# A nanobody against LpqN, side chain by side chain

The target was lipoprotein LpqN from Mycobacteriaceae.

Target sequence: MDDPKAPAVKIPVPAGWSTVDKDKLPDYAFEALVYGAPEFAADPPNVVALWSKLSGQVDPRKILELAPGELRNLPNYVPTNAGEAGTLGGHPSYTLGGTFVRGGATRSIAQTTIEVPAPDGLYVLQLNFDGPVAASQVLAAATDEIDRGTTITDPSSS

Starting nanobody, numbered sequentially rather than by an antibody scheme: QVQLQESGGGLVQAGGSLRLSCAASGRPDIIPAMGWFRQAPGKEREFVAAIRLFLGITKYVDSVKGRFTISRDNSKNTVYLEMNSLKPEDTAVYYCGAAEFFLGLEFREDMVDYWGQGTQVTVSS

Structure prediction before any mutation:
């Protein structure tokens, strides 16, 4: 993220995972990780970290209320958990996960959404964990480690 | 089922402006992302802009950054593309696309689940 007013975020890199070069990321992603096992080389388990800058007045409760819809409305979505409100890096968060079908294949997916207020609006971090269902244990372990180990330096807290 | 209807295309002189609209109907609640692609004569269809409908995240192809703005009106289930400072190379059929899955990777043509019929934009020099 190139905005100097944005929160600073540090994401741990679990064993067996590696970072994707910053020049290969989409504009709205600030970090991505891939799991380097040969059996998944054609479709690596991945984590994509997004920051969203929202301007104006936004009700944070509606964002955490609505963000799970990105997963729950996926084709043939089957939850592996009911979803959980919590905190990450000292900020309100919501985490859920499950499986869904895309392109005839079952995929494992999880998402953690975190809200970080800033002077110029609301910043929303999303950690998106995605991969083949055969990698579900690898993804679950990475989700746990990344959710617990991610730190956020809030620009409003200087 | 989601149906997409584009409108707002037309003929405009270079330097001019147009606003495209794409209205979603049927099941717009299952769509986290929408965007615009364009296809010039004899060219492959290319990405122009996308927006995540719940959170408002936008992305643009480099050639339109600073000139085009994608936006949404969730109360009308409609996405807009404001096109300013138009150039002859912007001439194309513009297609609205919608995806049921969009988690932080590029909004590629192969990720689009529903397409509109297209609207012609012609920029004369």
């Amino acid at each position: 993220m190139d905005d100097p007013k944005a929160p600073a975020v540090k994401i741990p890199v679990p064993a067996g995972w590696s970072t994707v070069d910053k020049d290969k990321l989409p504009d709205y992603a600030f970090e991505a990780l891939v799991y380097g096992a040969p059996e998944f080389a054609a479709d690596p388990p991945n984590v994509v970290a997004l920051w969203s800058k929202l301007s104006g007045q936004v009700d944070p409760r509606k964002i955490l209320e609505l963000a799970p819809g990105e997963l729950r409305n996926l084709p043939n979505y089957v939850p592996t958990n009911a979803g959980e409100a919590g905190t990450l890096g000292g900020h309100p968060s919501y985490t859920l996960g499950g499986t869904f079908v895309r392109g005839g294949a079952t995929r494992s997916i999880a998402q953690t959404t975190i809200e970080v207020p800033a002077p110029d609006g609301l910043y929303v971090l999303q950690l998106n964990f995605d991969g083949p269902v055969a990698a579900s244990q690898v993804l679950a372990a990475a989700t746990d480690e990344i959710d617990r180990g991610t730190t956020i330096t809030d620009p409003s807290s200087s | 089922q989601v149906q997409l209807q584009e409108s707002g295309g037309g003929l405009v002189q270079a330097g001019g402006s147009l606003r495209l609209s794409c209205a979603a109907s049927g099941r717009p609640d299952i769509i986290p992302a929408m965007g615009w692609f364009r296809q010039a004569p004899g060219k492959e269809r290319e990405f122009v802009a996308a927006i995540r409908l719940f959170l408002g995240i936008t992305k643009y192809v480099d050639s339109v950054k600073g000139r085009f703005t994608i936006s949404r009106d969730n109360s009308k289930n409609t996405v807009y593309l404001e096109m300013n400072s138009l150039k002859p190379e912007d001439t194309a059929v513009y297609y609205c696309g919608a995806a049921e899955f969009f988690l932080g990777l590029e909004f590629r043509e192969d990720m689009v689940d529903y397409w509109g019929q297209g609207t012609q934009v012609t920029v004369s020099s």

Every structure and every shift in binding described here came from prediction, not measurement.

## Hydrophobic side chains in CDR3 and CDR2

The first trial put proline in place of Phe102 and leucine in place of Gly104, both in the nanobody's CDR3 loop. Predicted affinity fell. Phe102 had rested against the target's Tyr28, while Gly104 had only grazed the surface nearby. The variant could not be placed reliably on LpqN, and neither change could be blamed alone.

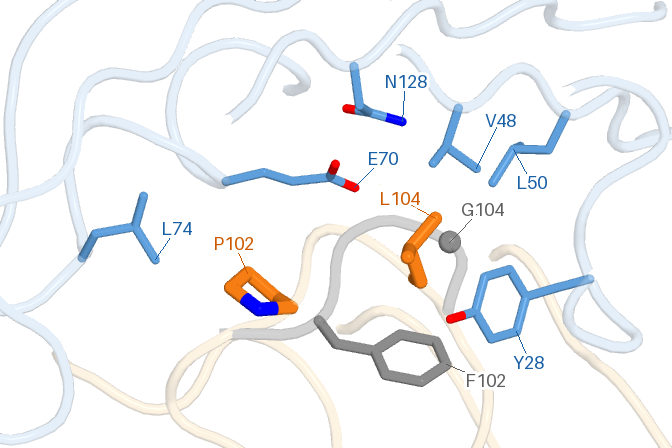
Proline in place of Phe102 and leucine in place of Gly104, with old side chains gray, new ones orange and target residues, including Tyr28, Val48 and Asn128, blue. Each close-up shows one of several predicted models, with close polar atoms joined by dashes; the text counts only contacts that most of the models share.

Next came valine in place of Leu55 in CDR2, with asparagine in place of Phe101 in CDR3. The calculation disfavored the pair. Leu55 had touched the target's Ile63, and Phe101 had nestled among LpqN's Leu74, Phe100, Arg102 and Ile109. Both changes removed hydrophobic surface, a plausible cost, but the new binding geometry was uncertain.

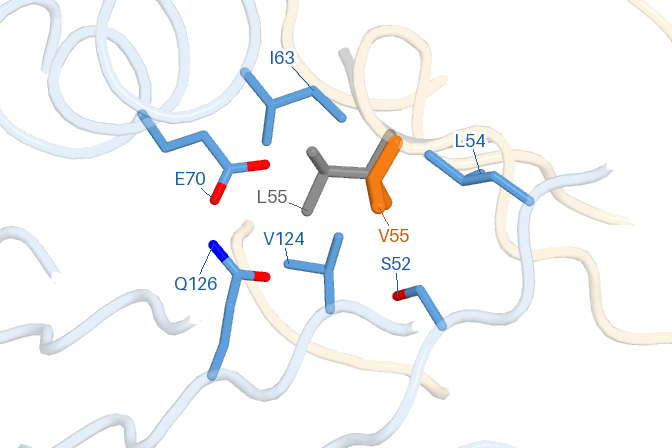
Valine in place of Leu55, laid onto the earlier design's pose near target Ser52, Ile63 and Val124.

With tryptophan in place of Leu103 in CDR3, computed binding went down relative to the starting design. The leucine had lain against the target's Ile109 and Asn128. A rigid double ring may have been too bulky there, though no dependable model emerged to show it.

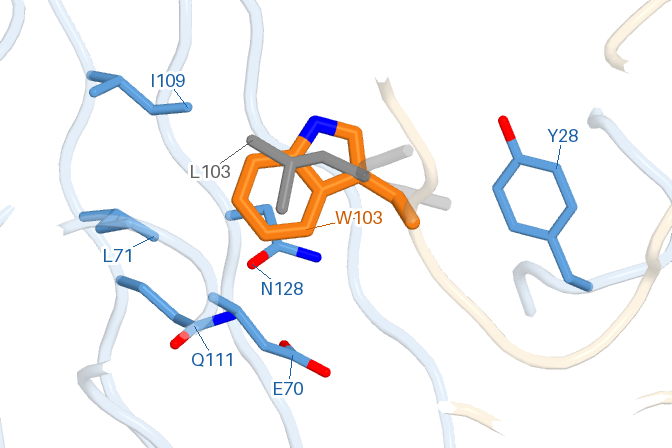
Tryptophan in place of Leu103, near target Glu70, Ile109 and Asn128.

Proline in place of Phe102, tried on its own, was disfavored by the calculation. Proline removed the ring that had met the target's Tyr28 and would also restrict the loop's backbone. Without a trustworthy pose, either explanation remained possible.

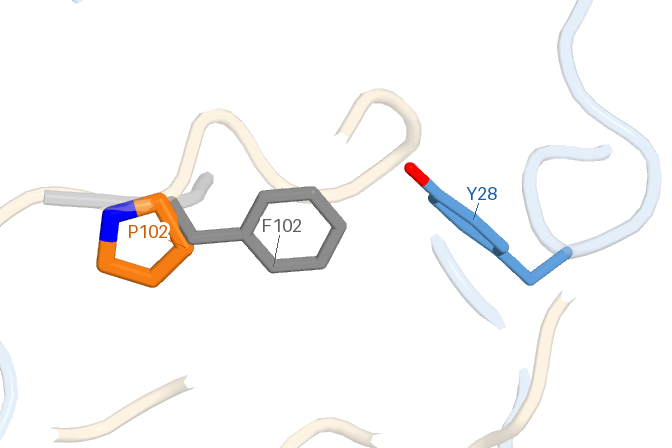
Proline in place of Phe102, laid onto the earlier design's pose beside target Tyr28.

The next trial put tryptophan's smaller aromatic relative, tyrosine, in place of Phe101, and predicted affinity rose sharply. The ring kept its packing with the target's Leu74 and Phe100, gave up that with Arg102 and Ile109, and gained a hydrogen bond to LpqN's Asp130. Tyrosine's hydroxyl probably suited a hydrophobic patch with an acid at its edge. CDR2 also made new contacts, Phe54 with target Leu66 and Ala67, and Leu55 with target Ser52. This design became the running best.

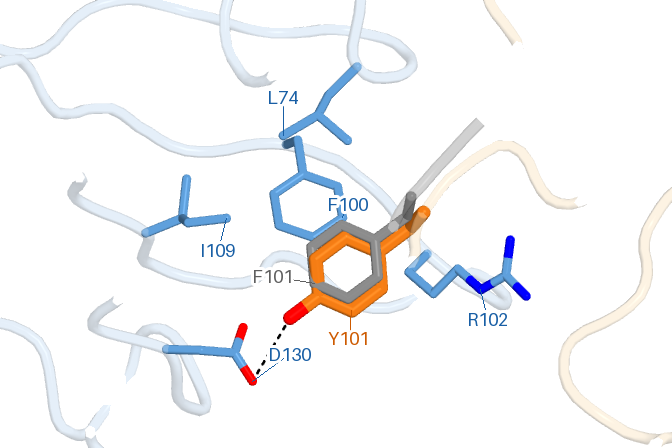
Tyrosine in place of Phe101, among target Leu74, Phe100 and Asp130.

With serine in place of Phe54 in CDR2, computed binding went down steeply. The phenylalanine had covered the target's Val58 and its helical residues Ile63, Leu66, Ala67 and Glu70. A small, polar serine presumably could not fill this largely hydrophobic site, although the variant's position on LpqN was left unresolved.

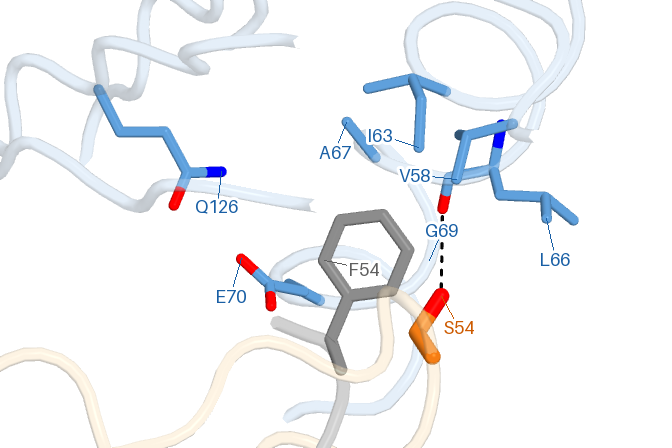
Serine in place of Phe54, near target Val58, Ile63, Leu66, Ala67 and Glu70.

## Around the target's Asn73 and Tyr28

Asparagine in place of Pro32 in CDR1 was tried together with arginine in place of Glu100 in CDR3. The calculation favored the combination. Pro32 had made no consistent contact, whereas Asn32 hydrogen-bonded to the target's Glu70. Arg100 lay against the target's Pro75, as the glutamate had, and added a hydrogen bond to the backbone of LpqN's Asn73.

Elsewhere, the nanobody's Gly104 gained a backbone hydrogen bond to target Tyr28, and its Leu103 slipped off target Ile109. The new hydrogen-bond donors may both have helped, but their shares could not be separated. Both joined Tyr101 in the running best.

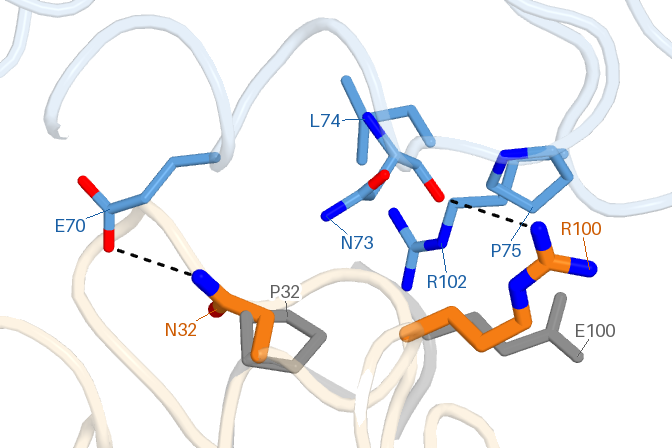
Asparagine in place of Pro32 and arginine in place of Glu100, near target Glu70, Asn73 and Pro75.

When tryptophan went in place of Gly104, predicted affinity fell. It kept the backbone hydrogen bond to the target's Tyr28, packed against that residue and LpqN's Val48, Leu50 and Asn128, and hydrogen-bonded to Asn128 too. However, the nanobody's Tyr101 lost its bond to target Asp130, and Asn32 switched from the side chain of target Glu70 to its backbone. Making room for the ring may have cost more than the new packing returned.

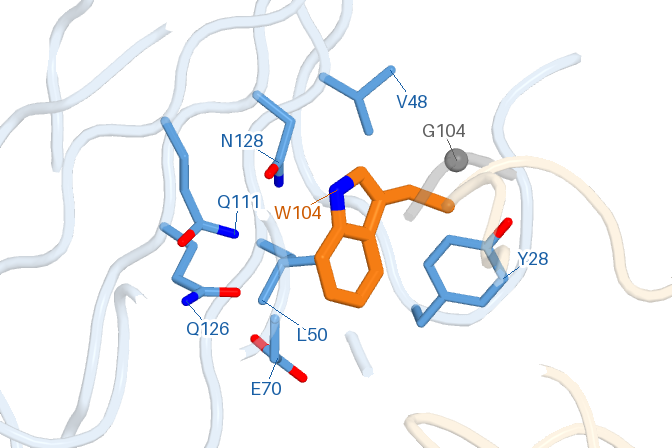
Tryptophan in place of Gly104, among target Tyr28, Val48, Leu50 and Asn128.

Proline in place of Ile57 in CDR2 was strongly disfavored by the calculation. Isoleucine had touched the target's Tyr28 and Ser52, and proline kept only Tyr28. Backbone hydrogen bonds also vanished between the nanobody's Leu55 and target Ser52, and between its Asp29 and target Asn73. Proline's constrained backbone may have distorted the way CDR2 met the target's strand.

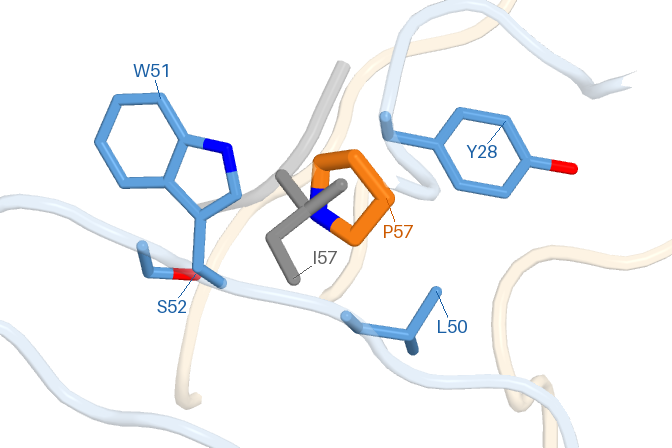
Proline in place of Ile57, near target Tyr28, Leu50 and Ser52.

Back in CDR3, tryptophan in place of Leu105 sent computed binding down. Leucine had fitted against the target's Leu25, Pro26 and Val48 while its backbone hydrogen-bonded to Tyr28. Tryptophan reached target Ala32 but lost both Leu25 and that bond, suggesting that the larger side chain displaced the backbone.

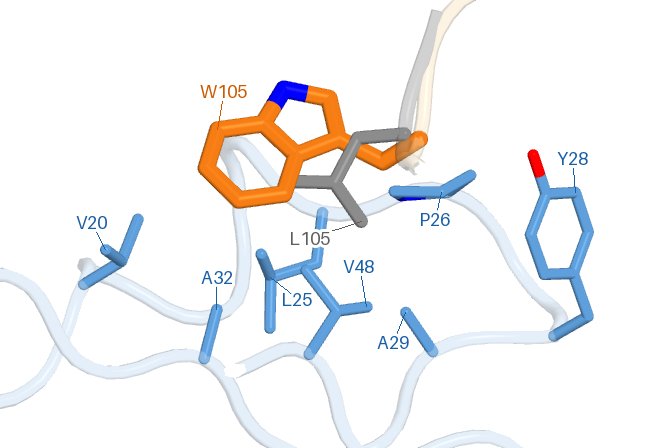
Tryptophan in place of Leu105, near target Leu25, Pro26, Tyr28, Ala32 and Val48.

With tryptophan in place of Ile57, predicted affinity fell. The new residue retained isoleucine's contacts with the target's Tyr28 and Ser52, added packing with Leu50 and Trp51, and hydrogen-bonded to Ser52 and the Trp51 backbone. These richer contacts did not explain the result.

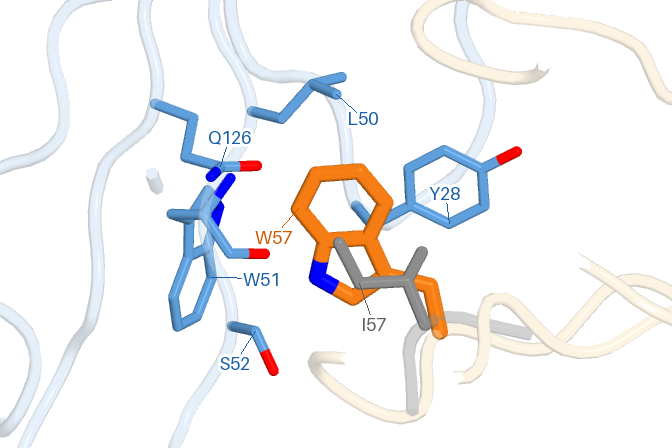
Tryptophan in place of Ile57, beside target Tyr28, Leu50, Trp51 and Ser52.

## The edges of the CDR3 contact

Proline in place of Phe102 returned, now alongside Asn32, Arg100 and Tyr101. Computed binding went down. The phenylalanine had only brushed the target's Tyr28 in this design, and proline made no lasting contact. The nanobody's Leu105 also came away from target Pro26, and Asn32 moved to the backbone of target Glu70. With so little direct contact at stake, altered loop shape was a plausible cause.

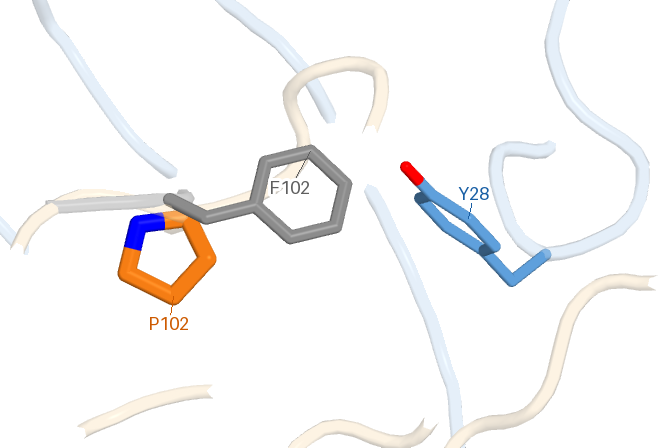
Proline in place of Phe102, beside target Tyr28.

Phenylalanine in place of the nanobody's Arg100 was disfavored by the calculation. The ring still leaned on the target's Pro75, but the hydrogen bond to the backbone of LpqN's Asn73 was gone, and the nanobody's Asn32 made the same shift as before. Packing alone apparently could not replace arginine's long polar reach.

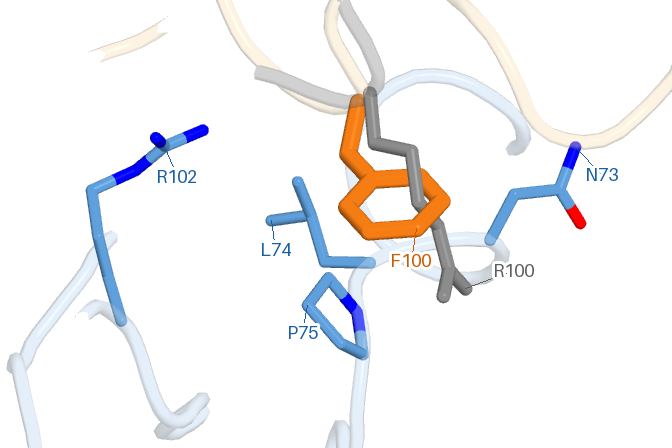
Phenylalanine in place of Arg100, near target Asn73, Leu74 and Pro75.

Farther along CDR3, aspartate went in place of Met111, and computed binding went up. Methionine had scarcely reached the target's Arg102, whereas aspartate formed a salt bridge with it, so complementary charge was the likely benefit. The nanobody's framework residue Arg72 also gained a hydrogen bond to target Ser55. Asn32 shifted to the backbone of target Glu70 here too, so that movement was not in itself a sign of a poorer design. Asp111 was carried into the running best.

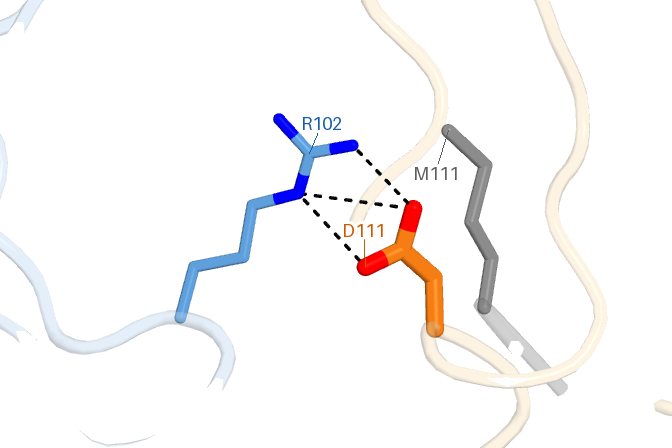
Aspartate in place of Met111, beside target Arg102.

The following trial combined histidine in place of Arg100 with threonine in place of Glu106, both in CDR3. Predicted affinity fell. Histidine stayed against the target's Pro75 but missed the backbone of Asn73, and threonine lost glutamate's faint contact with target Tyr28. Packing around the nanobody's Tyr101 and Leu103 also rearranged. The missing hydrogen bond echoed the phenylalanine trial, but either change could have been responsible.

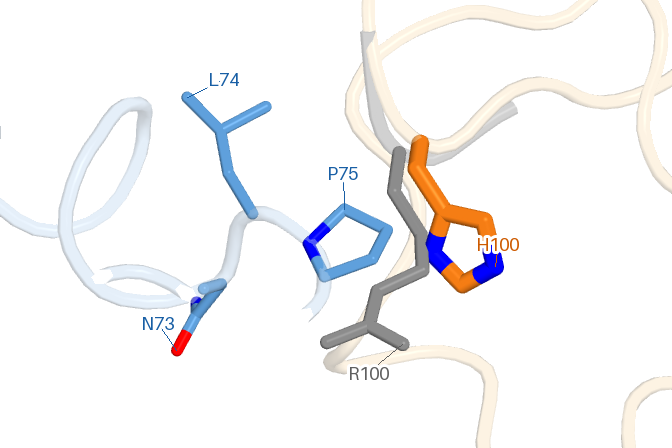
Histidine in place of Arg100, near target Asn73, Leu74 and Pro75.

## The tip of CDR2

Valine in place of Leu55, this time alone, was disfavored by the calculation. Valine still touched the target's Ser52 and Val124, but lost leucine's contact with Gln126 and its backbone hydrogen bond to Ser52. The nanobody's Ile57 also parted from target Leu50, while its Lys59 and Gly104 lost interactions with target Tyr28. A shorter side chain, branched close to the backbone, may have unsettled the surrounding fit.

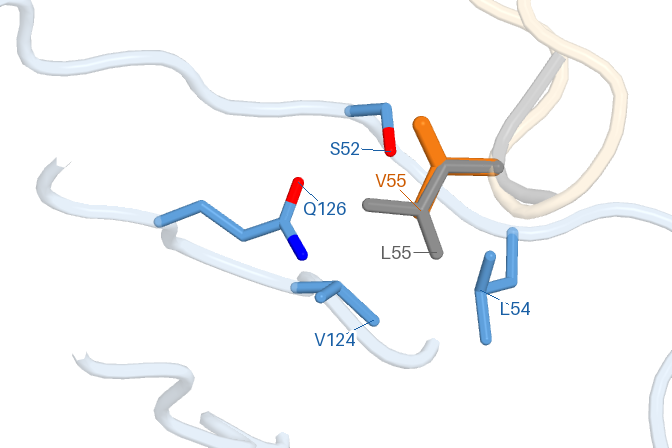
Valine in place of Leu55, near target Ser52, Val124 and Gln126.

Serine in place of Phe54 was then tried on the updated running best, and predicted affinity fell sharply. Serine hydrogen-bonded to the target's Glu70, but the ring's broad packing against the helix and target Val58 disappeared. The nanobody's Leu55, Ile57 and Arg72 lost contacts as well. A polar bond seemed a poor exchange for that hydrophobic cover.

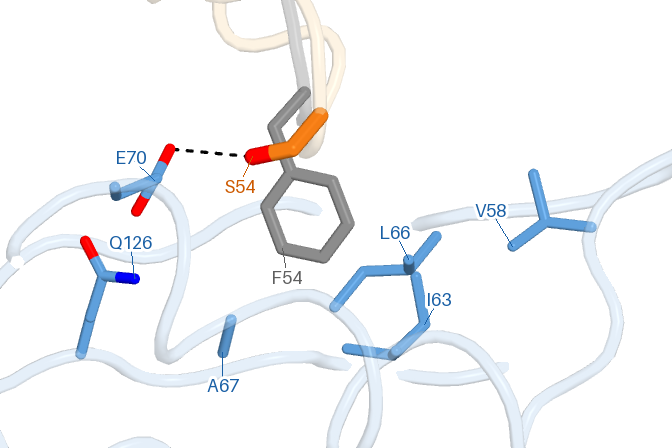
Serine in place of Phe54, near target Val58, Ile63, Leu66, Ala67 and Glu70.

## The whole interface

The best design overall carried Asn32, Arg100, Tyr101 and Asp111. Its predicted affinity was far above that of the start, and its interface was modelled with confidence.

Final nanobody: QVQLQESGGGLVQAGGSLRLSCAASGRPDIINAMGWFRQAPGKEREFVAAIRLFLGITKYVDSVKGRFTISRDNSKNTVYLEMNSLKPEDTAVYYCGAARYFLGLEFREDDVDYWGQGTQVTVSS

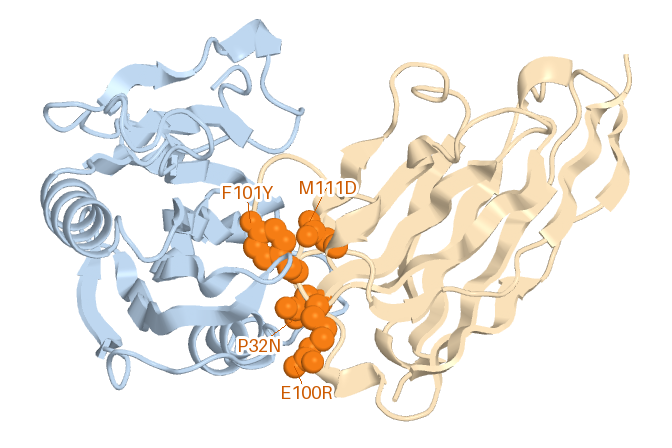
The final complex, with LpqN pale blue, the nanobody pale orange and side chains that differ from the start as orange spheres.

The predictions favored aromatic anchors: Phe54 on the target's helical patch, and Tyr101 against LpqN's Leu74 and Phe100. Tyrosine did much better than phenylalanine at 101, although its hydrogen bond to target Asp130 was not among the final contacts. Around these anchors, the calculation preferred the original aliphatic residues, Leu55, Ile57, Leu103 and Leu105, along with Phe102 and Gly104. That combination preserved backbone hydrogen bonds to the target's Ser52 and Tyr28.

At the polar positions, the predictions favored side chains with a specific partner: Arg100 reaching the backbone of target Asn73, and an acid at 111 facing target Arg102. The nanobody's Asn32 and Arg52 both engaged target Glu70, though the former was never tested alone and the latter never changed.

The changes to avoid, by these predictions, were serine at nanobody position 54, valine at 55, proline at 57 or 102, phenylalanine at 100, and tryptophan at 57, 103, 104 or 105. Extra bulk often made new contacts, but computed binding went up only when polar groups found partners and the hydrophobic anchors stayed in place.